Designing a minibinder against a cell wall hydrolase

The target is a cell wall hydrolase from Acutalibacter muris, possibly a single domain of it.

Target sequence: MYGAPPSAEVSAPAASMAPAPTPAATPEPEPVSRYAAVELTEEDAYTLACLVYHEARGEPFEGQAAVVEVVFNRCLSDAFPDTVEEVVFQKYGDVWQFSPAPYLYTAEPSEVQYSAVMYAYNAEEPVVTPETVFFSTEPYNEHITAIIGNHYFCEIGG

Starting binder sequence: MKKNKRKWTRKELAKYSVKYFKRFKENPDSESPSADEAYFALSKLLKRYAKYYGMTLEEFLKKF

Modelled complex:
Amino acid sequence: MYGAPPSAEVSAPAASMAPAPTPAATPEPEPVSRYAAVELTEEDAYTLACLVYHEARGEPFEGQAAVVEVVFNRCLSDAFPDTVEEVVFQKYGDVWQFSPAPYLYTAEPSEVQYSAVMYAYNAEEPVVTPETVFFSTEPYNEHITAIIGNHYFCEIGG
Amino acid sequence: MKKNKRKWTRKELAKYSVKYFKRFKENPDSESPSADEAYFALSKLLKRYAKYYGMTLEEFLKKF
Repeated sequence: MYGAPPSAEVSAPAASMAPAPTPAATPEPEPVSRYAAVELTEEDAYTLACLVYHEARGEPFEGQAAVVEVVFNRCLSDAFPDTVEEVVFQKYGDVWQFSPAPYLYTAEPSEVQYSAVMYAYNAEEPVVTPETVFFSTEPYNEHITAIIGNHYFCEIGG
Repeated sequence: MKKNKRKWTRKELAKYSVKYFKRFKENPDSESPSADEAYFALSKLLKRYAKYYGMTLEEFLKKF
């Protein structure tokens, strides 16, 4: 006989934890993340955390989330590959689109980087526009959509 | 739209976000200049999940 678990009915599942069956407990419409169509596995989350580590670990948190959003925007764009892995390791000719790609997994991402990945993926309030597909420390082009920390975020220009 | 390979349900998103939040609490990165911002942003997100499920954040984190 273990000390009886408190008669708080800890062994009775859930009577006190049964959420009130709250058919009205959904006070808001189910939000749909802009990025819900992007496949994200735990391996993809690690890949993105590593990318953010190399590209933005010294940036404000919103800037770290915005880097993740750029990858997702590419996944959703017809101009880029469909998956996180393909986007992060994309080359045009012999040029890596993300310069850390050949040494990506040397990163030691912290929970800040993983948090940026999850914050971006849940993007009810995205940090950048859907058209934002570039970031750089100097403006990539004149079509700047956001400036966060040391990064200029850009869309494809004319 | 790109082809759907997998869509995350709201519940899956909540569970994954809780997983990383718990790891963050257990292993805080006090050396990162963004740690406080990350903690605040993720807890704000999780409070919205808890509200969606009709519970406090504390209850939500225990359940998920």

Every structure and binding outcome here comes from computation, not experiment.

What does E37R/A38V do in the binder's second helix?

Result: Predicted affinity falls sharply, and the starting design remains the baseline. Binder Glu37 originally lies against target Phe61 and hydrogen-bonds to its backbone, while Ala38 fits against target Phe61 and Val112. The mutant cannot be placed reliably, so its contacts are unknown. Reversing a charge and enlarging its neighbor could each disturb this patch.

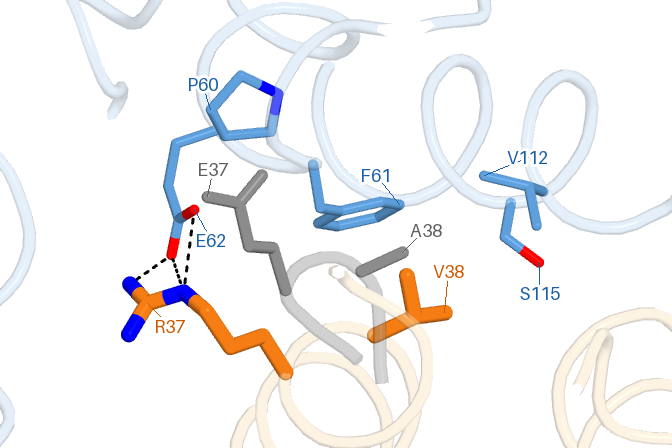
E37R/A38V near target Phe61 and Val112, with old side chains in gray, new ones in orange and target residues in blue. Dashes in these pictures mark polar contacts in a single prediction; some don't hold up in repeat predictions, and the text doesn't count them.

How does N4Q, in the binder's N-terminal loop, compare?

Result: It is predicted to be neutral and is not kept. Neither asparagine nor the longer glutamine makes lasting contact with the target. Binder Lys2 stops packing against target Asp82, at no apparent cost.

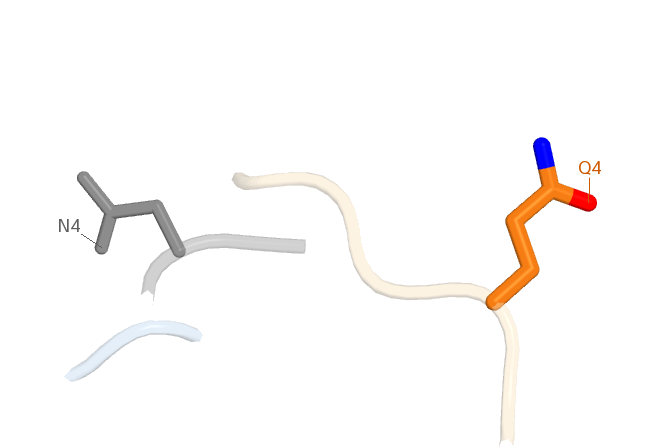
N4Q, with the old binder overlaid on the new pose and no target residue near enough to draw.

What happens with Y20L in the first helix?

Result: The mutant is a much better predicted binder and becomes the baseline. Binder Tyr20 touches target Tyr114 and Met118, whereas leucine touches only Tyr114. Elsewhere, binder Trp8 gains a backbone-to-backbone hydrogen bond with target Leu40 and packing on Ala45, and binder Arg48 bonds to the backbone of target Asn122. Binder Lys2 and Lys5 let go of target Asp82 and Glu39, respectively. The smaller hydrophobic side chain may allow the whole binder to settle more comfortably.

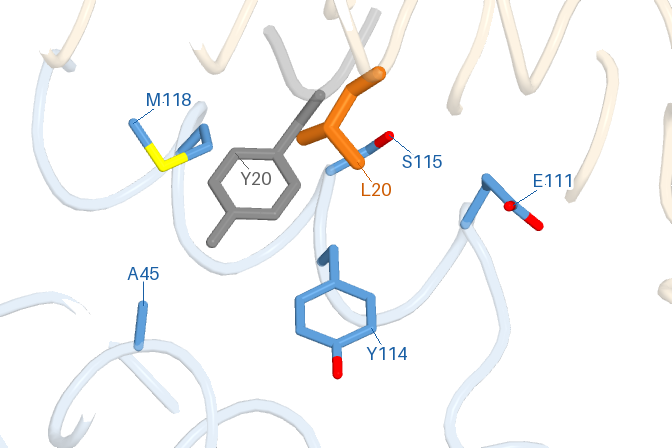
Y20L beside target Tyr114 and Met118.

What about N4S/S34V, spanning the loop and second helix?

Result: Predicted affinity rises, and both substitutions are carried forward. Binder Ser4 forms a backbone-to-backbone hydrogen bond with target Glu43, where asparagine had no stable contact, and neighboring Lys3 now rests on target Glu42, Glu43 and Tyr46. Binder Val34 gives up serine's hydrogen bond to target Gln64 but stays against Phe61, a suitable partner for a nonpolar side chain. Either the anchored loop or the more hydrophobic contact could account for the gain.

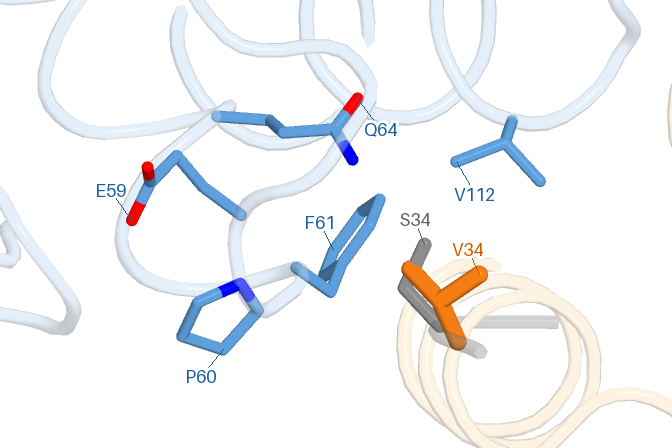
S34V among target Pro60, Phe61 and Gln64.

How does the binder respond to L20R/V34T?

Result: The pair is predicted to be deleterious and is dropped. Binder Arg20 keeps leucine's contact with target Tyr114 and adds a salt bridge to Glu111, while Thr34 lies on target Pro60 instead of Phe61. In the loop, binder Lys3 loses its three partners, although Lys5 gains a salt bridge to target Glu85. The new charge pairs seem not to repay the lost packing.

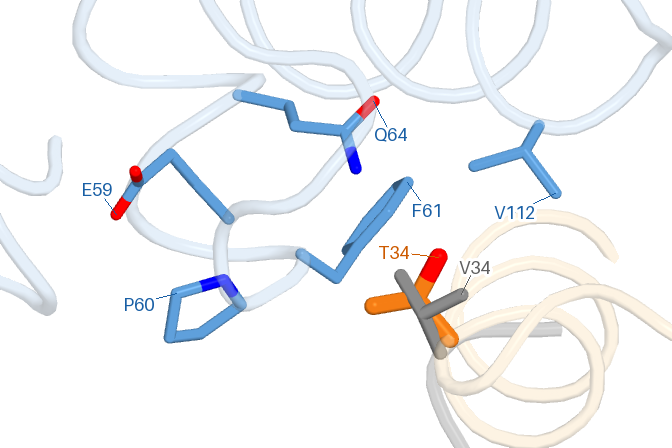
V34T near target Pro60 and Phe61.

Where does E37W/Y49K, in the second helix, leave the design?

Result: It is a far poorer predicted binder, so the baseline stands. Binder Trp37 only grazes target Phe61 and lacks glutamate's hydrogen bond to that backbone. Lys49 retains tyrosine's hydrogen bond to target Asn122 and adds a salt bridge to Glu30, while binder Leu45 comes off target Met118. Losing the Glu37 bond is a plausible cause, though it is not tested alone.

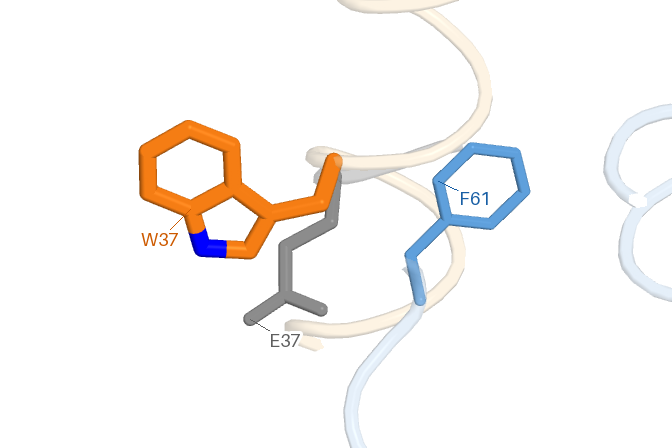
E37W beside target Phe61, with the old binder overlaid on the new pose.

What is the effect of E37D/A38L?

Result: Predicted affinity drops steeply, and neither substitution is kept. No dependable pose emerges to compare with the baseline's contacts at target Phe61 and Val112. Aspartate preserves the charge of binder Glu37 but may be too short to reach the Phe61 backbone, and leucine may crowd the space that Ala38 occupies.

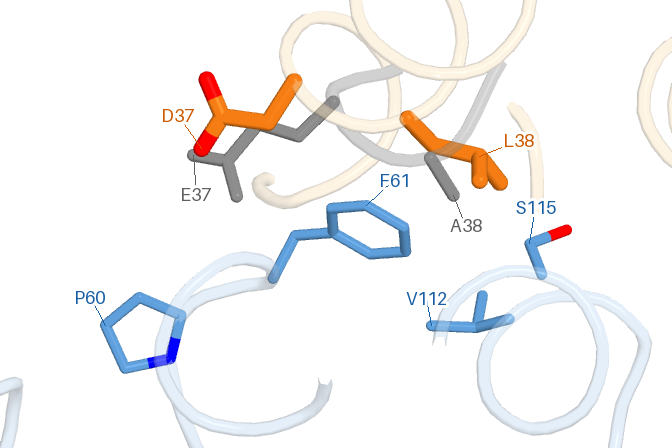
E37D/A38L near target Phe61, Val112 and Ser115.

How does M1P/R48K fare?

Result: Predicted affinity holds about level, and the baseline is unchanged. The binder's first residue has no persistent contact as methionine or proline. In the second helix, Lys48 preserves arginine's salt bridge to target Glu124 but loses its hydrogen bond to the Asn122 backbone, suggesting that this bond is dispensable.

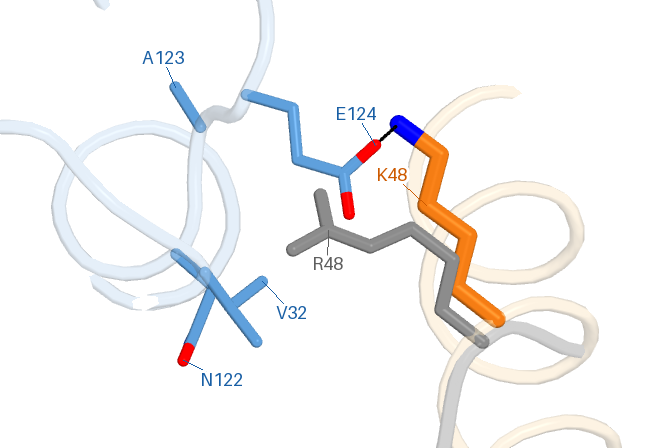
R48K beside target Asn122 and Glu124.

What comes of R10W/A38V, with one substitution in each helix?

Result: This mutant is predicted to be strongly deleterious and is discarded. Binder Trp10 packs against target Glu30 and Pro31, which arginine only brushes. Val38 keeps alanine's partners, target Phe61 and Val112. Binder Val34 also gains target Pro60 and Val112, and Arg23 forms a salt bridge with target Glu111. These added contacts do not explain the decline.

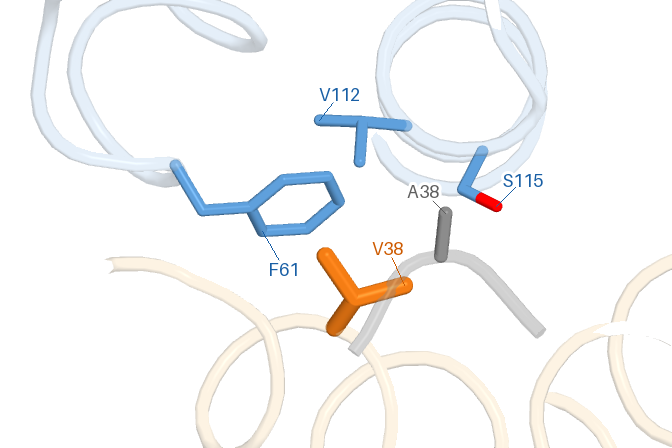
A38V near target Phe61, Val112 and Ser115.

And A38Y/K44H, both in the second helix?

Result: Predicted affinity falls a long way, leaving the baseline in place. The modelled pose is too uncertain to assign contacts. Binder Lys44 has only a glancing contact with target Tyr119 to lose, whereas Ala38 sits against target Phe61 and Val112. A tyrosine ring too large for that space is the likelier problem.

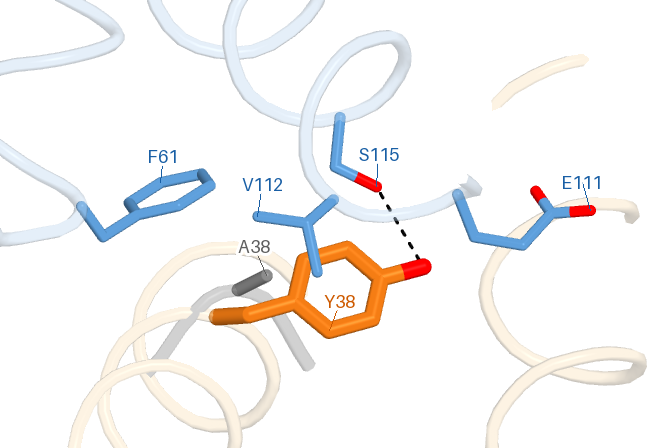
A38Y among target Phe61, Glu111, Val112 and Ser115.

What does R23D/A38M change?

Result: The mutant is a much poorer predicted binder and is set aside. In the first helix, binder Arg23 lies against target Glu111, so aspartate brings two negative charges together. Neighboring Phe24 loses its own contact with that glutamate. Binder Met38 reaches target Ser115 as well as Phe61 and Val112. Repulsion, crowding or both could be responsible.

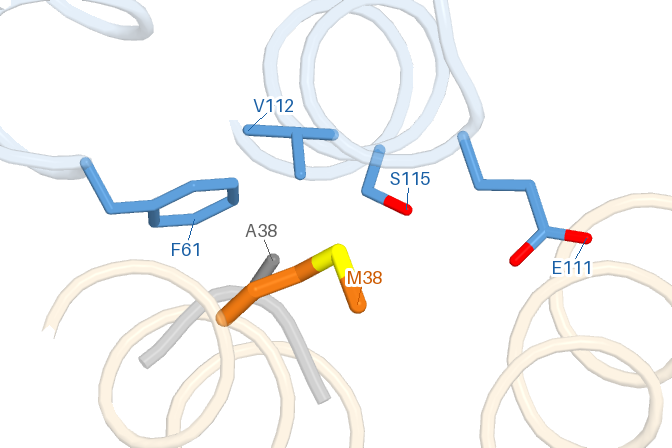
A38M near target Phe61, Val112 and Ser115.

How does Y16F/A38V compare with the baseline?

Result: The combination is predicted to be neutral and is not adopted. In the first helix, binder Phe16 adds target Tyr114 to tyrosine's contact with Met118. Val38 still meets target Phe61 and Val112, and Val34 gains target Pro60 and Val112, but binder Trp8 and Phe24 stop packing on target Leu40 and Glu111, respectively. Valine can therefore be accommodated at position 38. That casts suspicion on R10W in the earlier pairing, unless Y16F is offsetting a cost here.

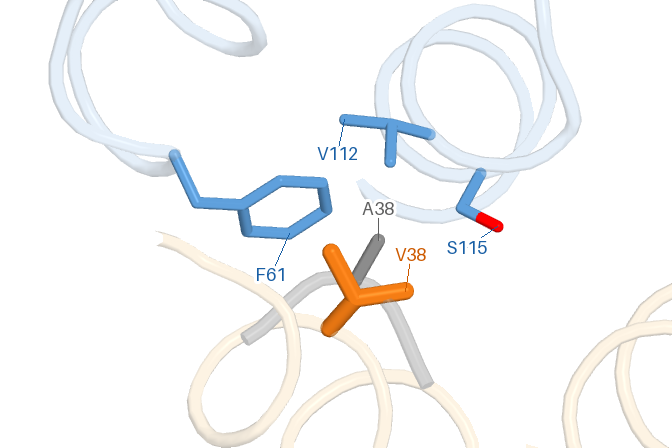
A38V beside target Phe61 and Val112.

What follows from K5R/Y52K?

Result: Predicted affinity falls, and the pair is dropped. Binder residue 5 leaves target Glu43 to lie against Glu39 and Thr83 and form a salt bridge with Glu85. In the second helix, Lys52 trades tyrosine's packing on target Pro29 for a salt bridge to Glu124. As with L20R/V34T, binder Lys3 loses target Glu42, Glu43 and Tyr46, so pairing with Glu85 may pull the loop from a better position.

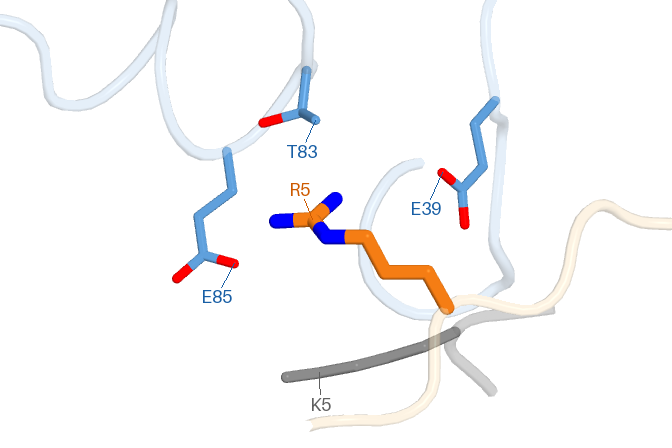
K5R near target Glu39, Thr83 and Glu85, with the old binder overlaid on the new pose.

What does K44V/Y49F do to the second helix?

Result: The pair is predicted to be beneficial, giving a new baseline. Binder Val44 loses lysine's faint contact with target Tyr119. Phe49, lacking tyrosine's hydroxyl, no longer hydrogen-bonds to target Asn122 and only skims it. Between them, binder Leu45 gains packing on target Tyr119. Shedding two polar groups may let this hydrophobic contact form, but neither substitution can be credited alone.

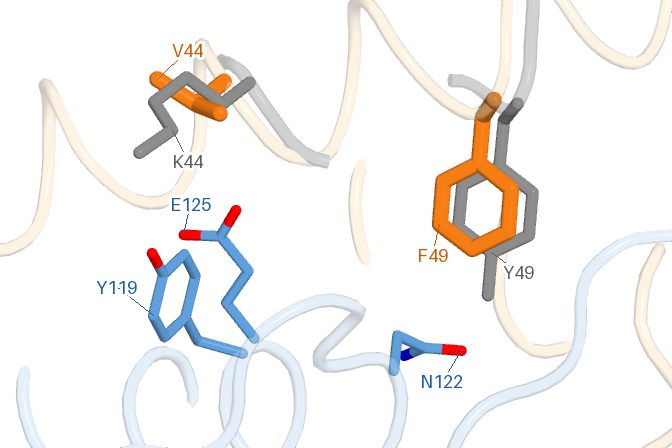
K44V/Y49F near target Tyr119 and Asn122.

How does L13F/F49W turn out?

Result: Predicted affinity declines sharply, and neither change is retained. In the first helix, binder Leu13 rests on target Met118 and Tyr121; phenylalanine keeps both and adds Leu40 and Asn122. Binder Trp49 also lies more fully against target Asn122 than Phe49 does. Despite the extra contacts, two larger rings may overfill this region.

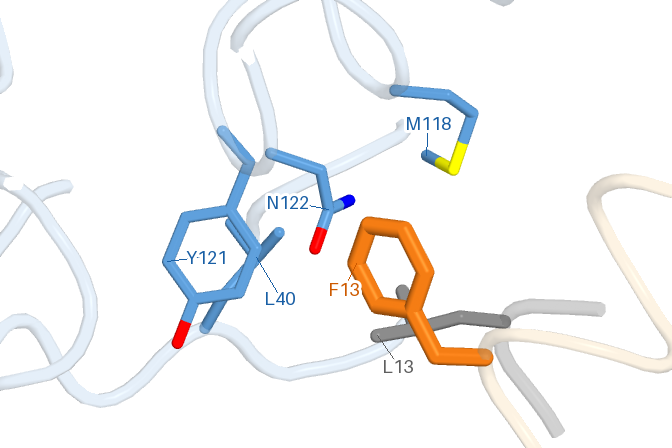
L13F among target Leu40, Met118, Tyr121 and Asn122.

What happens with L13H/E37M?

Result: It makes a far poorer predicted binder, and the baseline stays. Binder His13 touches target Leu40 and Tyr121 but loses Met118, placing a polar ring in largely hydrophobic surroundings. Met37 still lies on target Phe61 but cannot supply glutamate's hydrogen bond. Binder Trp8 and Leu45 also lose packing on target Leu40 and Tyr119, respectively. Both substitutions could contribute.

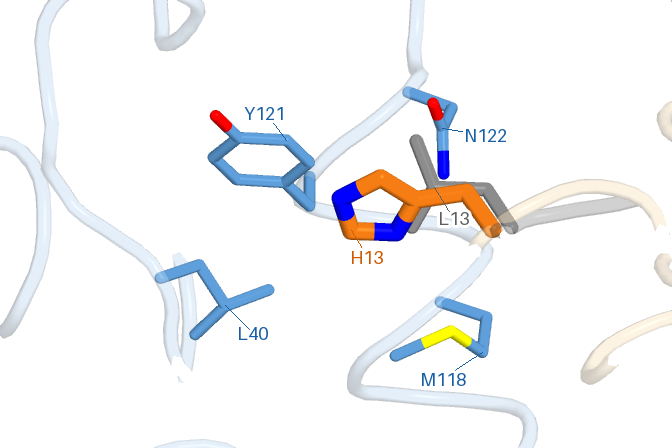
L13H near target Leu40, Met118 and Tyr121.

What is the effect of K3L in the loop?

Result: Predicted affinity is essentially unchanged, so lysine stays. Leucine contacts the same target residues: Glu42, Glu43 and Tyr46. Even beside two glutamates, this binder position seems to rely on its hydrocarbon portion more than on charge.

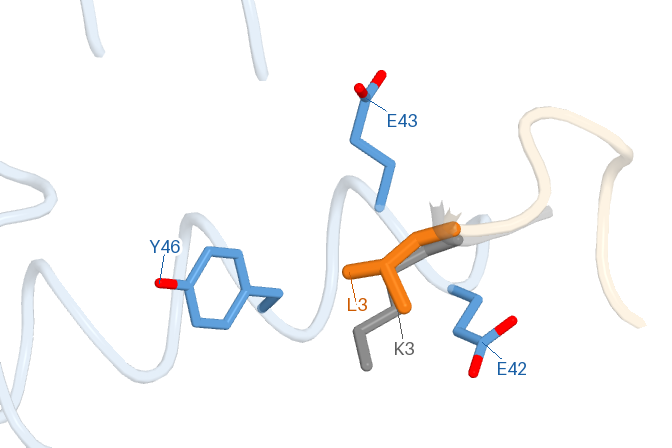
K3L against target Glu42, Glu43 and Tyr46, with the old binder overlaid on the new pose.

What if the two are combined as K3L/L13F?

Result: The mutant is predicted to be deleterious and is not kept. Binder Leu3 again preserves lysine's contacts, and Phe13 adds target Leu40 to Met118 and Tyr121. Because K3L alone is neutral, L13F is the probable cause. Together with the histidine mutant, this suggests that leucine fits position 13 better than a rigid ring.

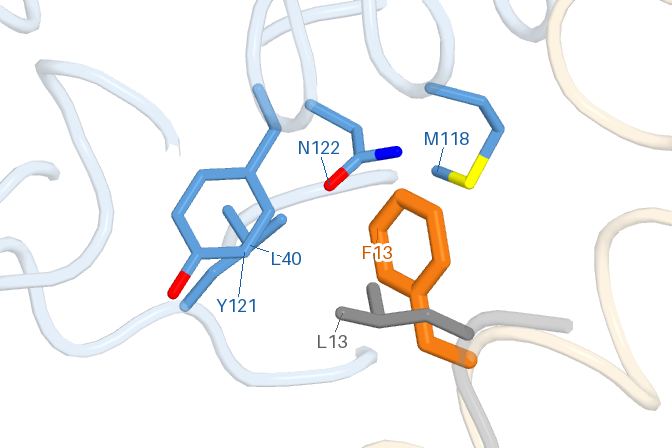
L13F beside target Leu40, Met118 and Tyr121.

How does K7R/W8M, in the loop, compare?

Result: It is predicted to be neutral, and the baseline is retained. Binder Arg7 keeps lysine's hydrogen bond to the backbone of target Ala36 but loses packing on Glu39. Met8 gives up tryptophan's contacts with target Ala45 and Met118, yet still lies along Leu40, Thr41 and Glu42 and keeps the backbone-to-backbone bond with Leu40. Those surviving interactions may matter more than the large ring.

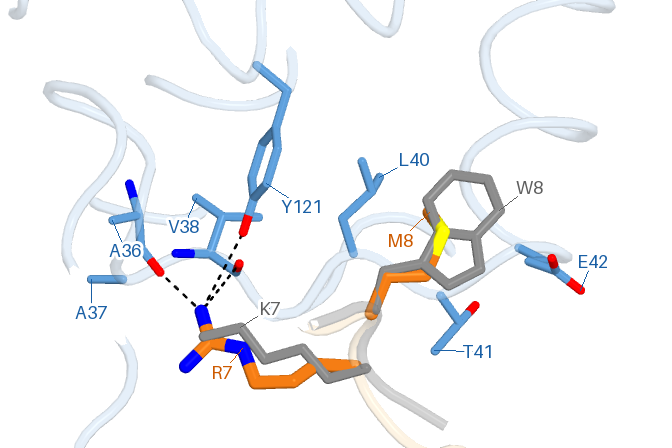
K7R/W8M along target Ala36, Leu40, Thr41 and Glu42.

The best design overall carries N4S/Y20L/S34V/K44V/Y49F. It is a much better predicted binder than the starting design, and its interface is modelled with confidence.

Final binder sequence: MKKSKRKWTRKELAKYSVKLFKRFKENPDSESPVADEAYFALSVLLKRFAKYYGMTLEEFLKKF

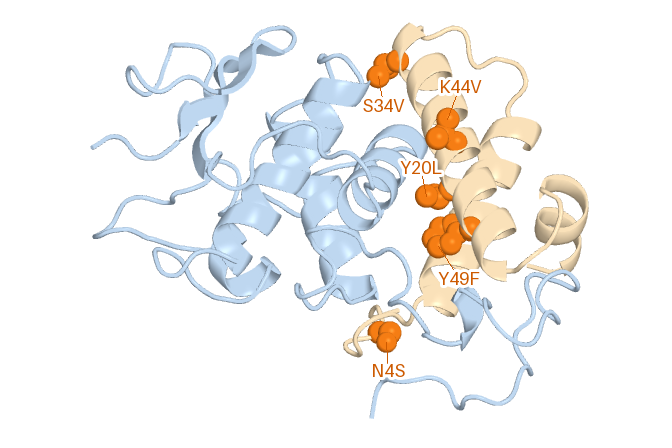
The final complex, with the target in pale blue, the binder in pale orange and side chains that differ from the start as orange spheres.

What does this target want from a binder?

The predictions favor hydrophobic side chains of moderate size against the target helix bearing Tyr114, Met118, Tyr119 and Tyr121. Leucine suits binder positions 13, 20 and 45, with tyrosine or phenylalanine at 16. Val44 and Phe49 are favored as a pair flanking Leu45.

Around target Phe61, the predictions favor binder Val34, a small residue at 38, and Glu37 with its hydrogen bond to the target backbone. Every mutant replacing Glu37 is a much poorer predicted binder, as is every one with leucine, methionine or tyrosine at 38, although all carry a second substitution.

The binder's loop is favored where Ser4 and residue 8 form backbone bonds with the target's Leu40 to Glu43 stretch and residue 3 rests on target Tyr46. Its side chains allow some freedom, as does the choice of arginine or lysine at binder position 48, facing target Glu124.

The predictions argue against rings at binder position 13 and, less certainly, tryptophan at 10 or a negative charge facing target Glu111. They also discourage adding salt bridges at the expense of existing packing, since more contacts often fail to give a better predicted binder.